The target was the small subunit of nitrite reductase (NADH).

Target sequence: MSQSNVVRIEAQRANQNPALWQALCSREDLVANSGVVAWHEGAQVALFHLPDSQDKTLYAIDNRDPKSGANVIGRGIVGSLKGELVIASPLYKQHFRLEDGSCLEYPEQCLRVWPVRLNGDVVEIGVSSAG

Starting minibinder sequence: LNKNKIIYRMSKKMQEFMKKIYDDDKLNEKFTKLMEEFREVSEKSDREETKKFMKENSIKFVKENGLKPEYVYSVLAMASLPPFLEDIGDEPVQ

Backbone model:
């Protein structure tokens, strides 16, 4: 008898039109090109403000490294690989795509991403994201 | 906004610690292994046993590698689970 239960974890882009926006923090809390970590609904959310990006300037991604469980993603280095914005994790030297949380080196690993926006001086995070 | 929502912002001390971990491959390997051990213990043990293990082994890691004693808190902050953060209470944004 051959039973192989492969769980496929597929990265998904943040929903840009969530049902509701909640205030998370202020624009003043953000640090350009660096991570700031906030608590949101039982998760540590790493916020990356990239003011010089041509498209999206604010990203929210899970702070918890899926392999070790360490809360280090917000300490990662922002970079670009093959035209994609990535976070270089301080552990395992992995790279996670900011757009959908997928890992370049280990396709079975992904980080949750959240919709976020700047509404004036308020950083808002989307709720009721569709899976 | 409530300061309890922001867990941390890049502090000089944390930046110094992360740079040391990133720049030294042997230290990086030891730290990564420590984080994996903390995860394993947290999955097998109750909250109090996990907290004791993390605290004792963070101190050991810092001492054995000749690191500044204040980096014990940096190790704990990166390894901490929600229950441990709740025991520390509110942390100031830095």

All structures and binding outcomes described here came from computation, not experiment.

## Trial 1: I7Y

In predicted binding, the I7Y variant was essentially unchanged, and the starting sequence remained the working design. In the binder's strand, I7 had paired its backbone with target V37 and rested against V37, A38, W39 and Q44. Tyrosine kept only the A38 contact, so the contacts did not explain the tie.

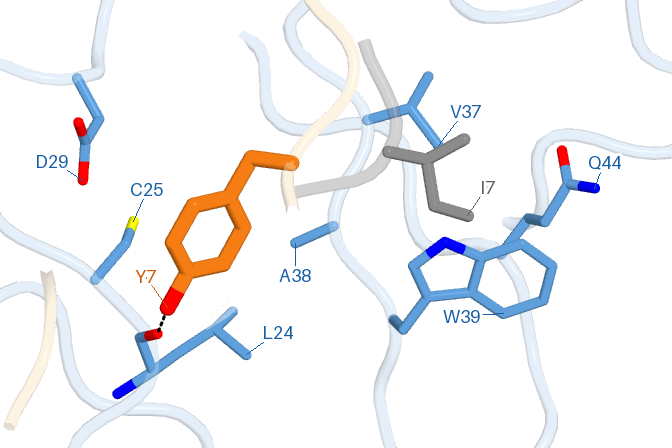
I7Y near target V37, A38, W39 and Q44, with the old side chain gray, the new one orange and target residues blue. These views use one predicted model apiece and draw its polar contacts as dashes; some don't hold up in repeat predictions, and the text doesn't count them.

## Trial 2: R39L

The R39L variant's predicted engagement with the target intensified greatly, and it became the working design. From the binder's second helix, R39 had hydrogen-bonded to the backbone of target P66 and K67, whereas leucine only grazed S68. Binder Y8 lost a hydrogen bond to target N63, but binder M10 gained contact with target S34 and backbone pairing with G35. The benefit may therefore have come from better seating elsewhere.

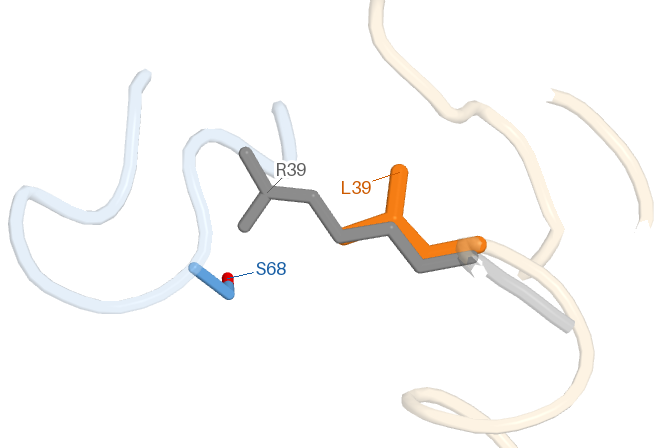
R39L beside target S68, with the old binder laid onto the new pose.

## Trial 3: Y8F+Y22Q+A77Y

Given Y8F+Y22Q+A77Y, the variant was expected to fall far short of the working design in binding. It could not be placed reliably. Binder Y8 had lain against target V37 and R75, and the backbone of binder A77 had bonded to R75. Binder Y22 had covered target A88, K93 and H95. Losing that ring or crowding position 77 could have been responsible.

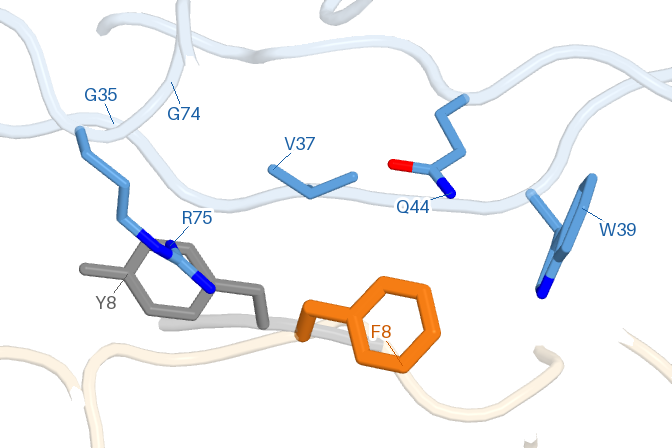
Y8F near target V37, G74 and R75.

## Trial 4: M10Y+Y22Q+N28Y

By the model's reckoning, M10Y+Y22Q+N28Y gave a far weaker binder than the working design. No dependable complex emerged. Bulky rings replaced binder M10, beside target S34, G35 and R75, and binder N28, at the edge of target P90, Y92 and K93. Y22Q had now figured in two large setbacks, which cast suspicion on it without isolating its effect.

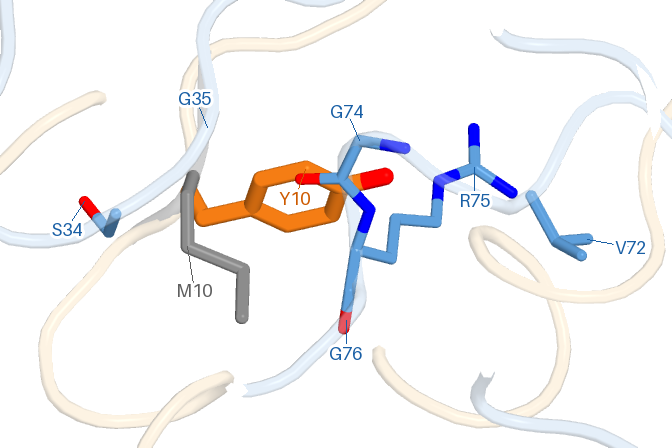
M10Y near target S34, G35 and R75, with the variant laid onto the earlier design's pose.

## Trial 5: I6L+I7V+Y8W

For I6L+I7V+Y8W, computed binding was far weaker than that of the working design. The variant's placement was uncertain. Binder I6 had nestled among target C25, D29, V36 and A38, while binder I7 and Y8 paired with the backbone of target V37. All three replacements were hydrophobic, suggesting that this stretch also depended on side-chain shape.

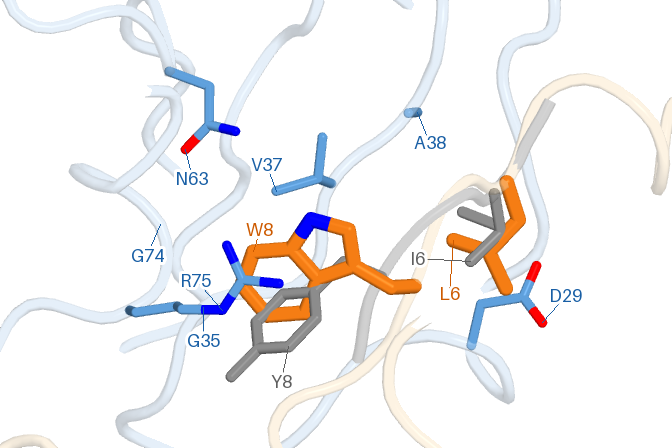
Y8W and I6L near target D29, V37, A38 and R75.

## Trial 6: K5T+D25L+S80A

K5T+D25L+S80A rendered the binder much less potent in predicted binding. Binder D25 had formed a salt bridge with target K93, which uncharged leucine could not replace. Binder T5 still met target L24 and W39 but lost the hydrogen bond to the A23 backbone, and binder A80 merely brushed target R75. Either polar loss could have contributed.

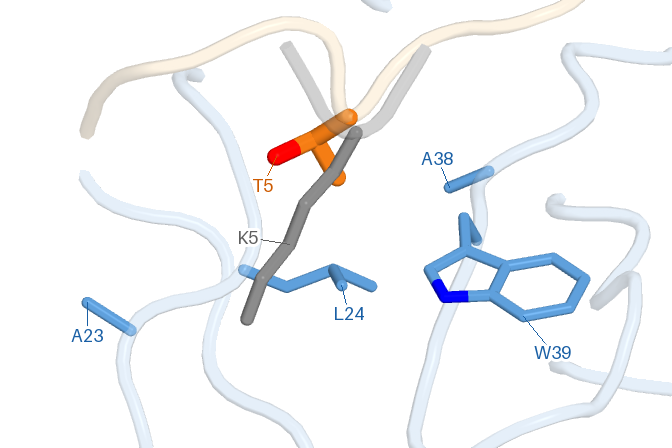
K5T beside target A23, L24 and W39.

## Trial 7: I6K+N28M+L85G

In modelled binding, the I6K+N28M+L85G variant was severely impaired. The pose shifted: binder K6 took over backbone pairing with target W39, and binder I7 moved into the site that I6 had filled at target C25, D29 and A38. The strand may have slipped to avoid burying a charge. Binder M28 met target P90, while binder G85 made no lasting contact.

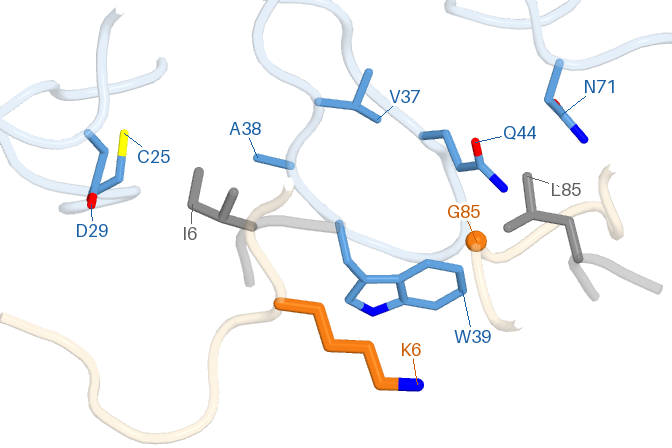
I6K and L85G with target C25, D29, W39 and N71.

## Trial 8: L81P

The L81P variant's predicted engagement with the target faded. Neither residue at this binder loop position held a steady contact, yet the pose moved. Binder K5 lost its bond to target A23, and binder M10 its packing against target S34 and G35. Proline restricts the backbone and may have acted indirectly through the loop's shape.

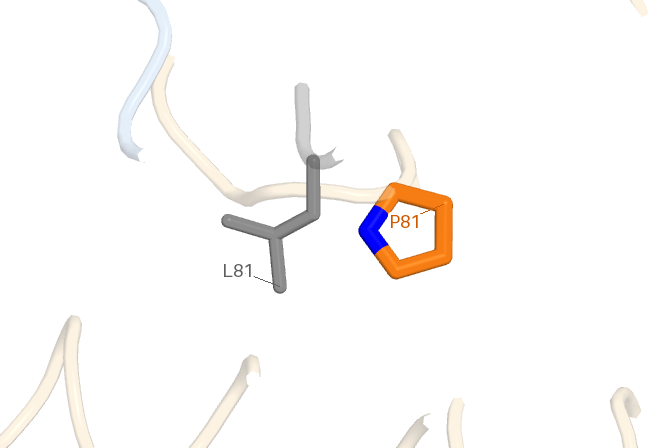
L81P, with the old binder laid onto the new pose and no target residue near enough to draw.

## Trial 9: R9K+M10R+T32E

Given R9K+M10R+T32E, the variant was expected to bind less well than the working design. Binder K9 kept the salt bridge to target D29 but not the bond to its backbone, and binder R10 only skimmed target S34 and G35. Binder E32 preserved the bond to target Y92. The pose also shifted, costing binder Y22 its bond to target H95, so several small losses may have accumulated.

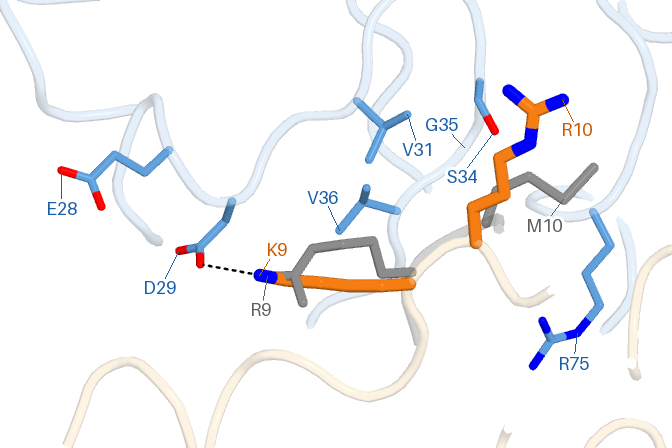
R9K and M10R near target D29, S34, G35 and R75.

## Trial 10: M10D+A77D+A79E

The model rated M10D+A77D+A79E about as good a binder as the working design, which was retained. Binder D77 added a salt bridge to target R75, binder D10 kept the backbone pairing with target G35, and binder E79 found no stable partner. The favorable charge pairing may have been offset by lost packing, including that of methionine at binder position 10.

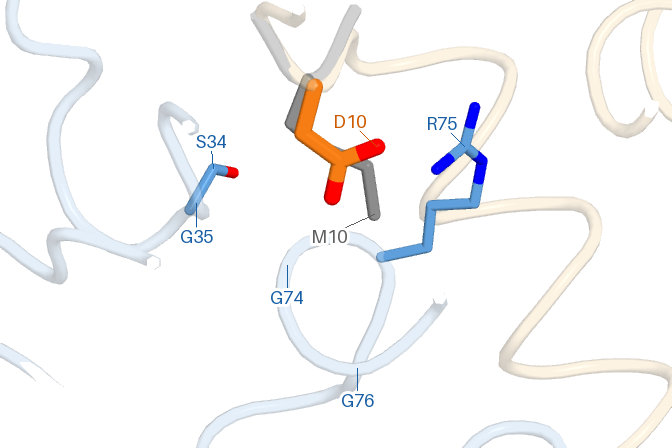
M10D near target S34, G35 and R75.

## Trial 11: R9A+D25P+F31Q

With R9A+D25P+F31Q, predicted binding was far weaker than that of the working design. No trustworthy arrangement was found. The mutations removed the binder's salt-bridge partners for target D29 and K93, along with the ring that had leaned on target L91. Proline might also have disturbed the second helix, but these effects could not be separated.

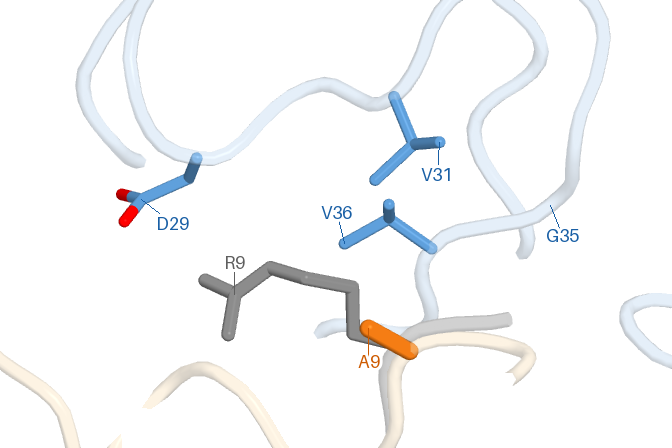
R9A beside target D29, V31 and V36.

## Trial 12: Y8R+E36L+L39R

Y8R+E36L+L39R left the binder far less potent in modelled binding. Binder R8 brought a positive charge close to target R75, and binder L36 could not hydrogen-bond to target Y92. Binder R39 regained its bonds to target P66 and K67, but the pose shifted and binder I6 was dislodged. Charge repulsion and the reversal of R39L were both plausible causes.

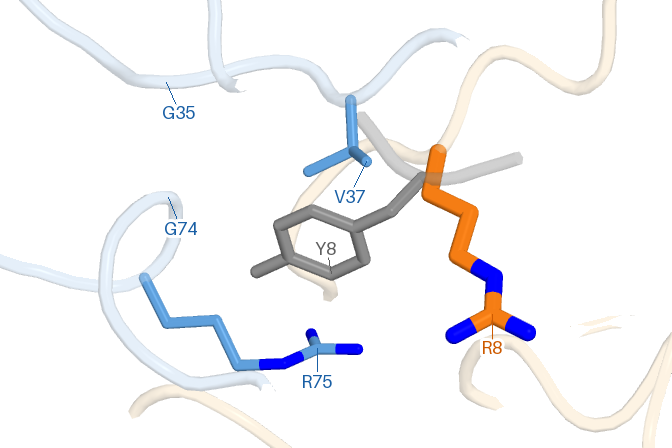
Y8R near target V37 and R75.

## Trial 13: M18W+T32Y+M78K

Binding-wise, the M18W+T32Y+M78K variant was predicted to be greatly impaired. Its position on the target was unresolved. Binder M18 had touched target I77 and P90, binder T32 had bonded to target Y92, and binder M78 had lain against target V72, R75 and P90. The large rings may not have fitted, and lysine may have been repelled by R75.

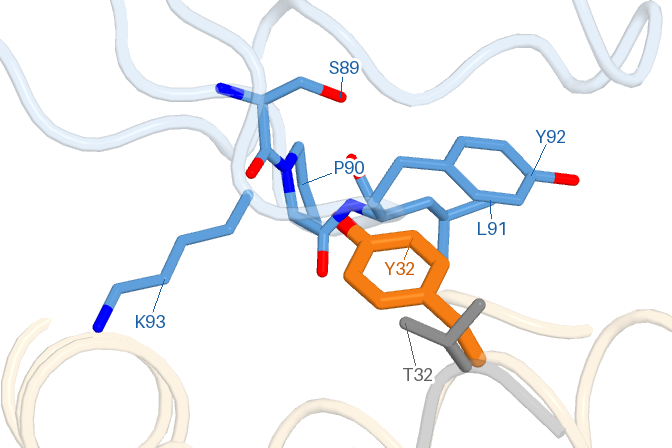
T32Y near target P90, L91 and Y92, with the variant laid onto the earlier design's pose.

## Trial 14: M18F+Y22D+E36I

Computed engagement with the target fell sharply for M18F+Y22D+E36I. The new contacts could not be assigned with confidence. A rigid ring replaced flexible binder M18 beside target I77 and P90, and isoleucine lacked the carboxylate with which binder E36 had bonded to target Y92. Removal of the binder's Y22 ring again accompanied a large loss, although never as a lone mutation.

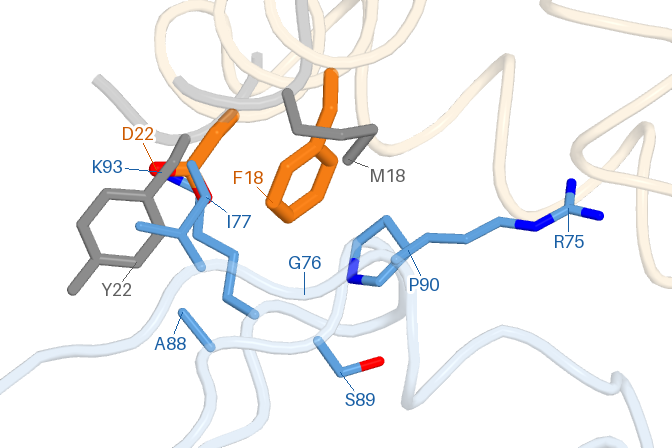
M18F and Y22D near target I77, A88, P90 and K93.

## Trial 15: N2I+K5N+S80H

Given N2I+K5N+S80H, the variant was expected to roughly equal the working design in binding, and it was not adopted. Binder I2 gained nonpolar contact with target C25 and V122. Binder N5 stayed paired with target W39 and bonded to the backbone of L24 instead of A23, while binder H80 remained unengaged. These exchanges appeared to balance.

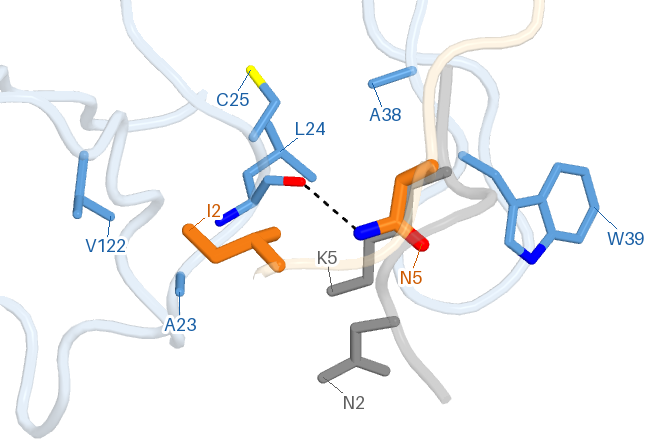
K5N and N2I near target L24, C25, W39 and V122.

## Trial 16: E36D+L39I+M78F

By the model's reckoning, E36D+L39I+M78F bound about as well as the working design, which stayed in place. Binder D36 preserved the hydrogen bond to target Y92, binder F78 kept methionine's neighbors and added target L91, and binder I39 made no persistent contact. Each mutation conserved acidic or hydrophobic character, which may explain the tolerance.

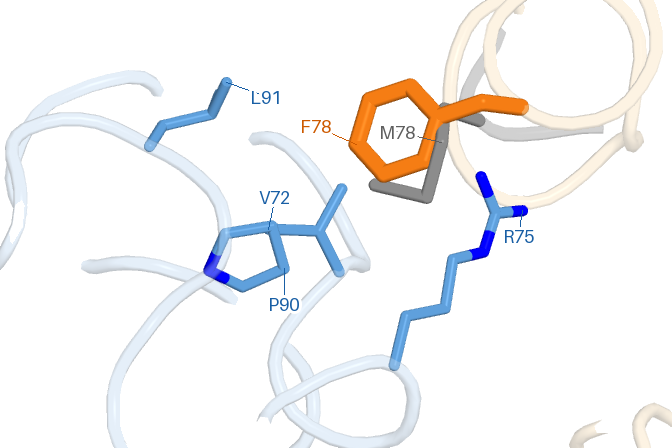
M78F among target V72, R75, P90 and L91.

## Trial 17: Y8D+R9F+M78D

For Y8D+R9F+M78D, computed binding was on par with that of the working design, and the mutations were not kept. Binder D8 remained paired with target V37 and formed a salt bridge with R75. That gain may have compensated for binder F9 losing the bridge to target D29 and binder D78 giving up methionine's packing.

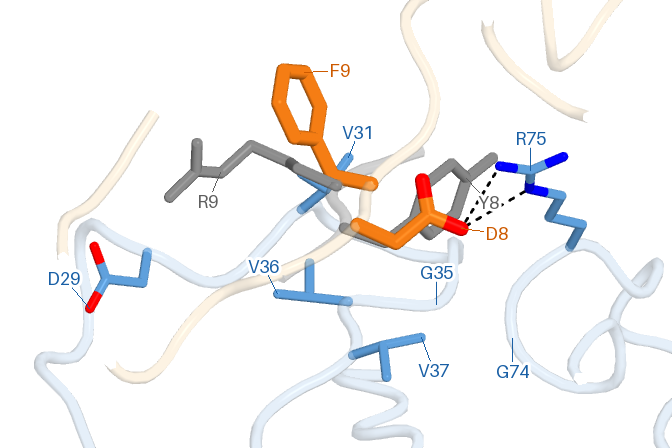
Y8D and R9F near target D29, V36, V37 and R75.

## Trial 18: K5R+N28Q+V62A

K5R+N28Q+V62A rendered the binder far more potent in predicted binding, and the variant became the working design. One methylene longer than asparagine, binder Q28 hydrogen-bonded to the backbone of target S89, P90 and K93, a loop that N28 had only brushed. Binder R5 kept lysine's contacts and added a hydrogen bond to target Q22, while binder A62 made no steady contact. The pose shifted, and binder R9 lost its salt bridge to target D29. The new hydrogen bonds were a plausible source of the gain, although no mutation was tested alone.

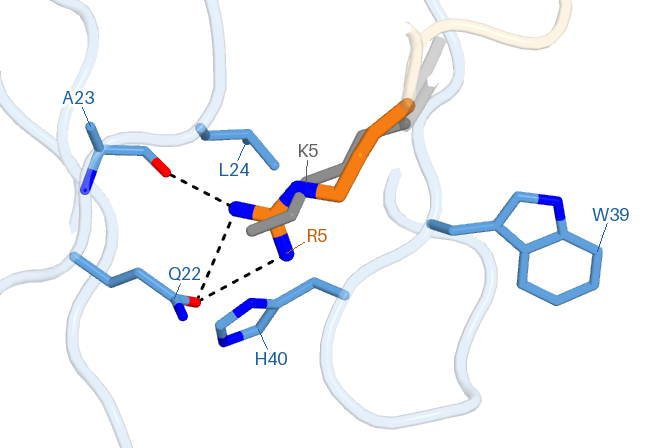
K5R beside target Q22, A23, L24 and W39.

## The final design and the target's preferences

The best design overall carried K5R+N28Q+R39L+V62A. Its interface was modelled with confidence, and its predicted binding was far better than that of the start.

Final sequence: LNKNRIIYRMSKKMQEFMKKIYDDDKLQEKFTKLMEEFLEVSEKSDREETKKFMKENSIKFAKENGLKPEYVYSVLAMASLPPFLEDIGDEPVQ

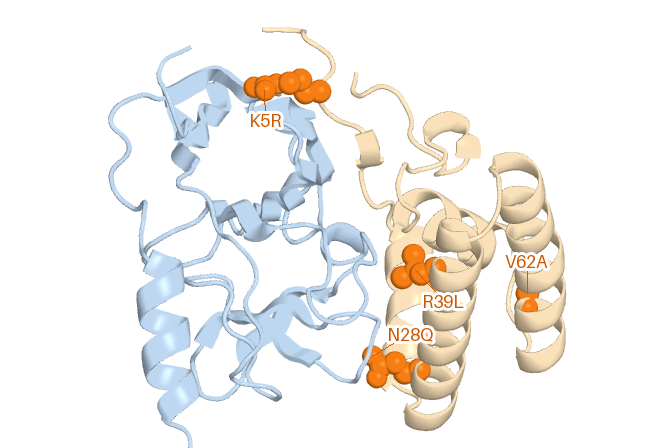
The whole final complex, with the target pale blue, the binder pale orange and the side chains changed by K5R+N28Q+R39L+V62A as orange spheres.

The predictions favored a binder whose residues 5 to 10 paired with the backbone of target G35, V37 and W39. The best arrangement had a long hydrogen-bond donor at position 5 and isoleucine at 6, against target C25 and V36. Position 7 accepted isoleucine or tyrosine. Around target R75, variants with acidic residues at binder positions 8, 10, 77 or 78 held level, whereas those with basic residues at 8, 10 or 78 fared worse, always alongside other mutations.

Along target residues 88 to 95, the favored binder offered methionine at 18, tyrosine at 22, an acid at 25, glutamine at 28, phenylalanine at 31, threonine at 32 and a hydrogen-bonding acid at 36. These preferences were inferred from combined mutations. The only gain traced to a single mutation came from leucine in place of arginine at 39, where isoleucine also appeared acceptable. The predictions argued against adding positive charge near target R75 and, in the binder, against placing lysine at 6, removing the ring at 22 or introducing proline at 81.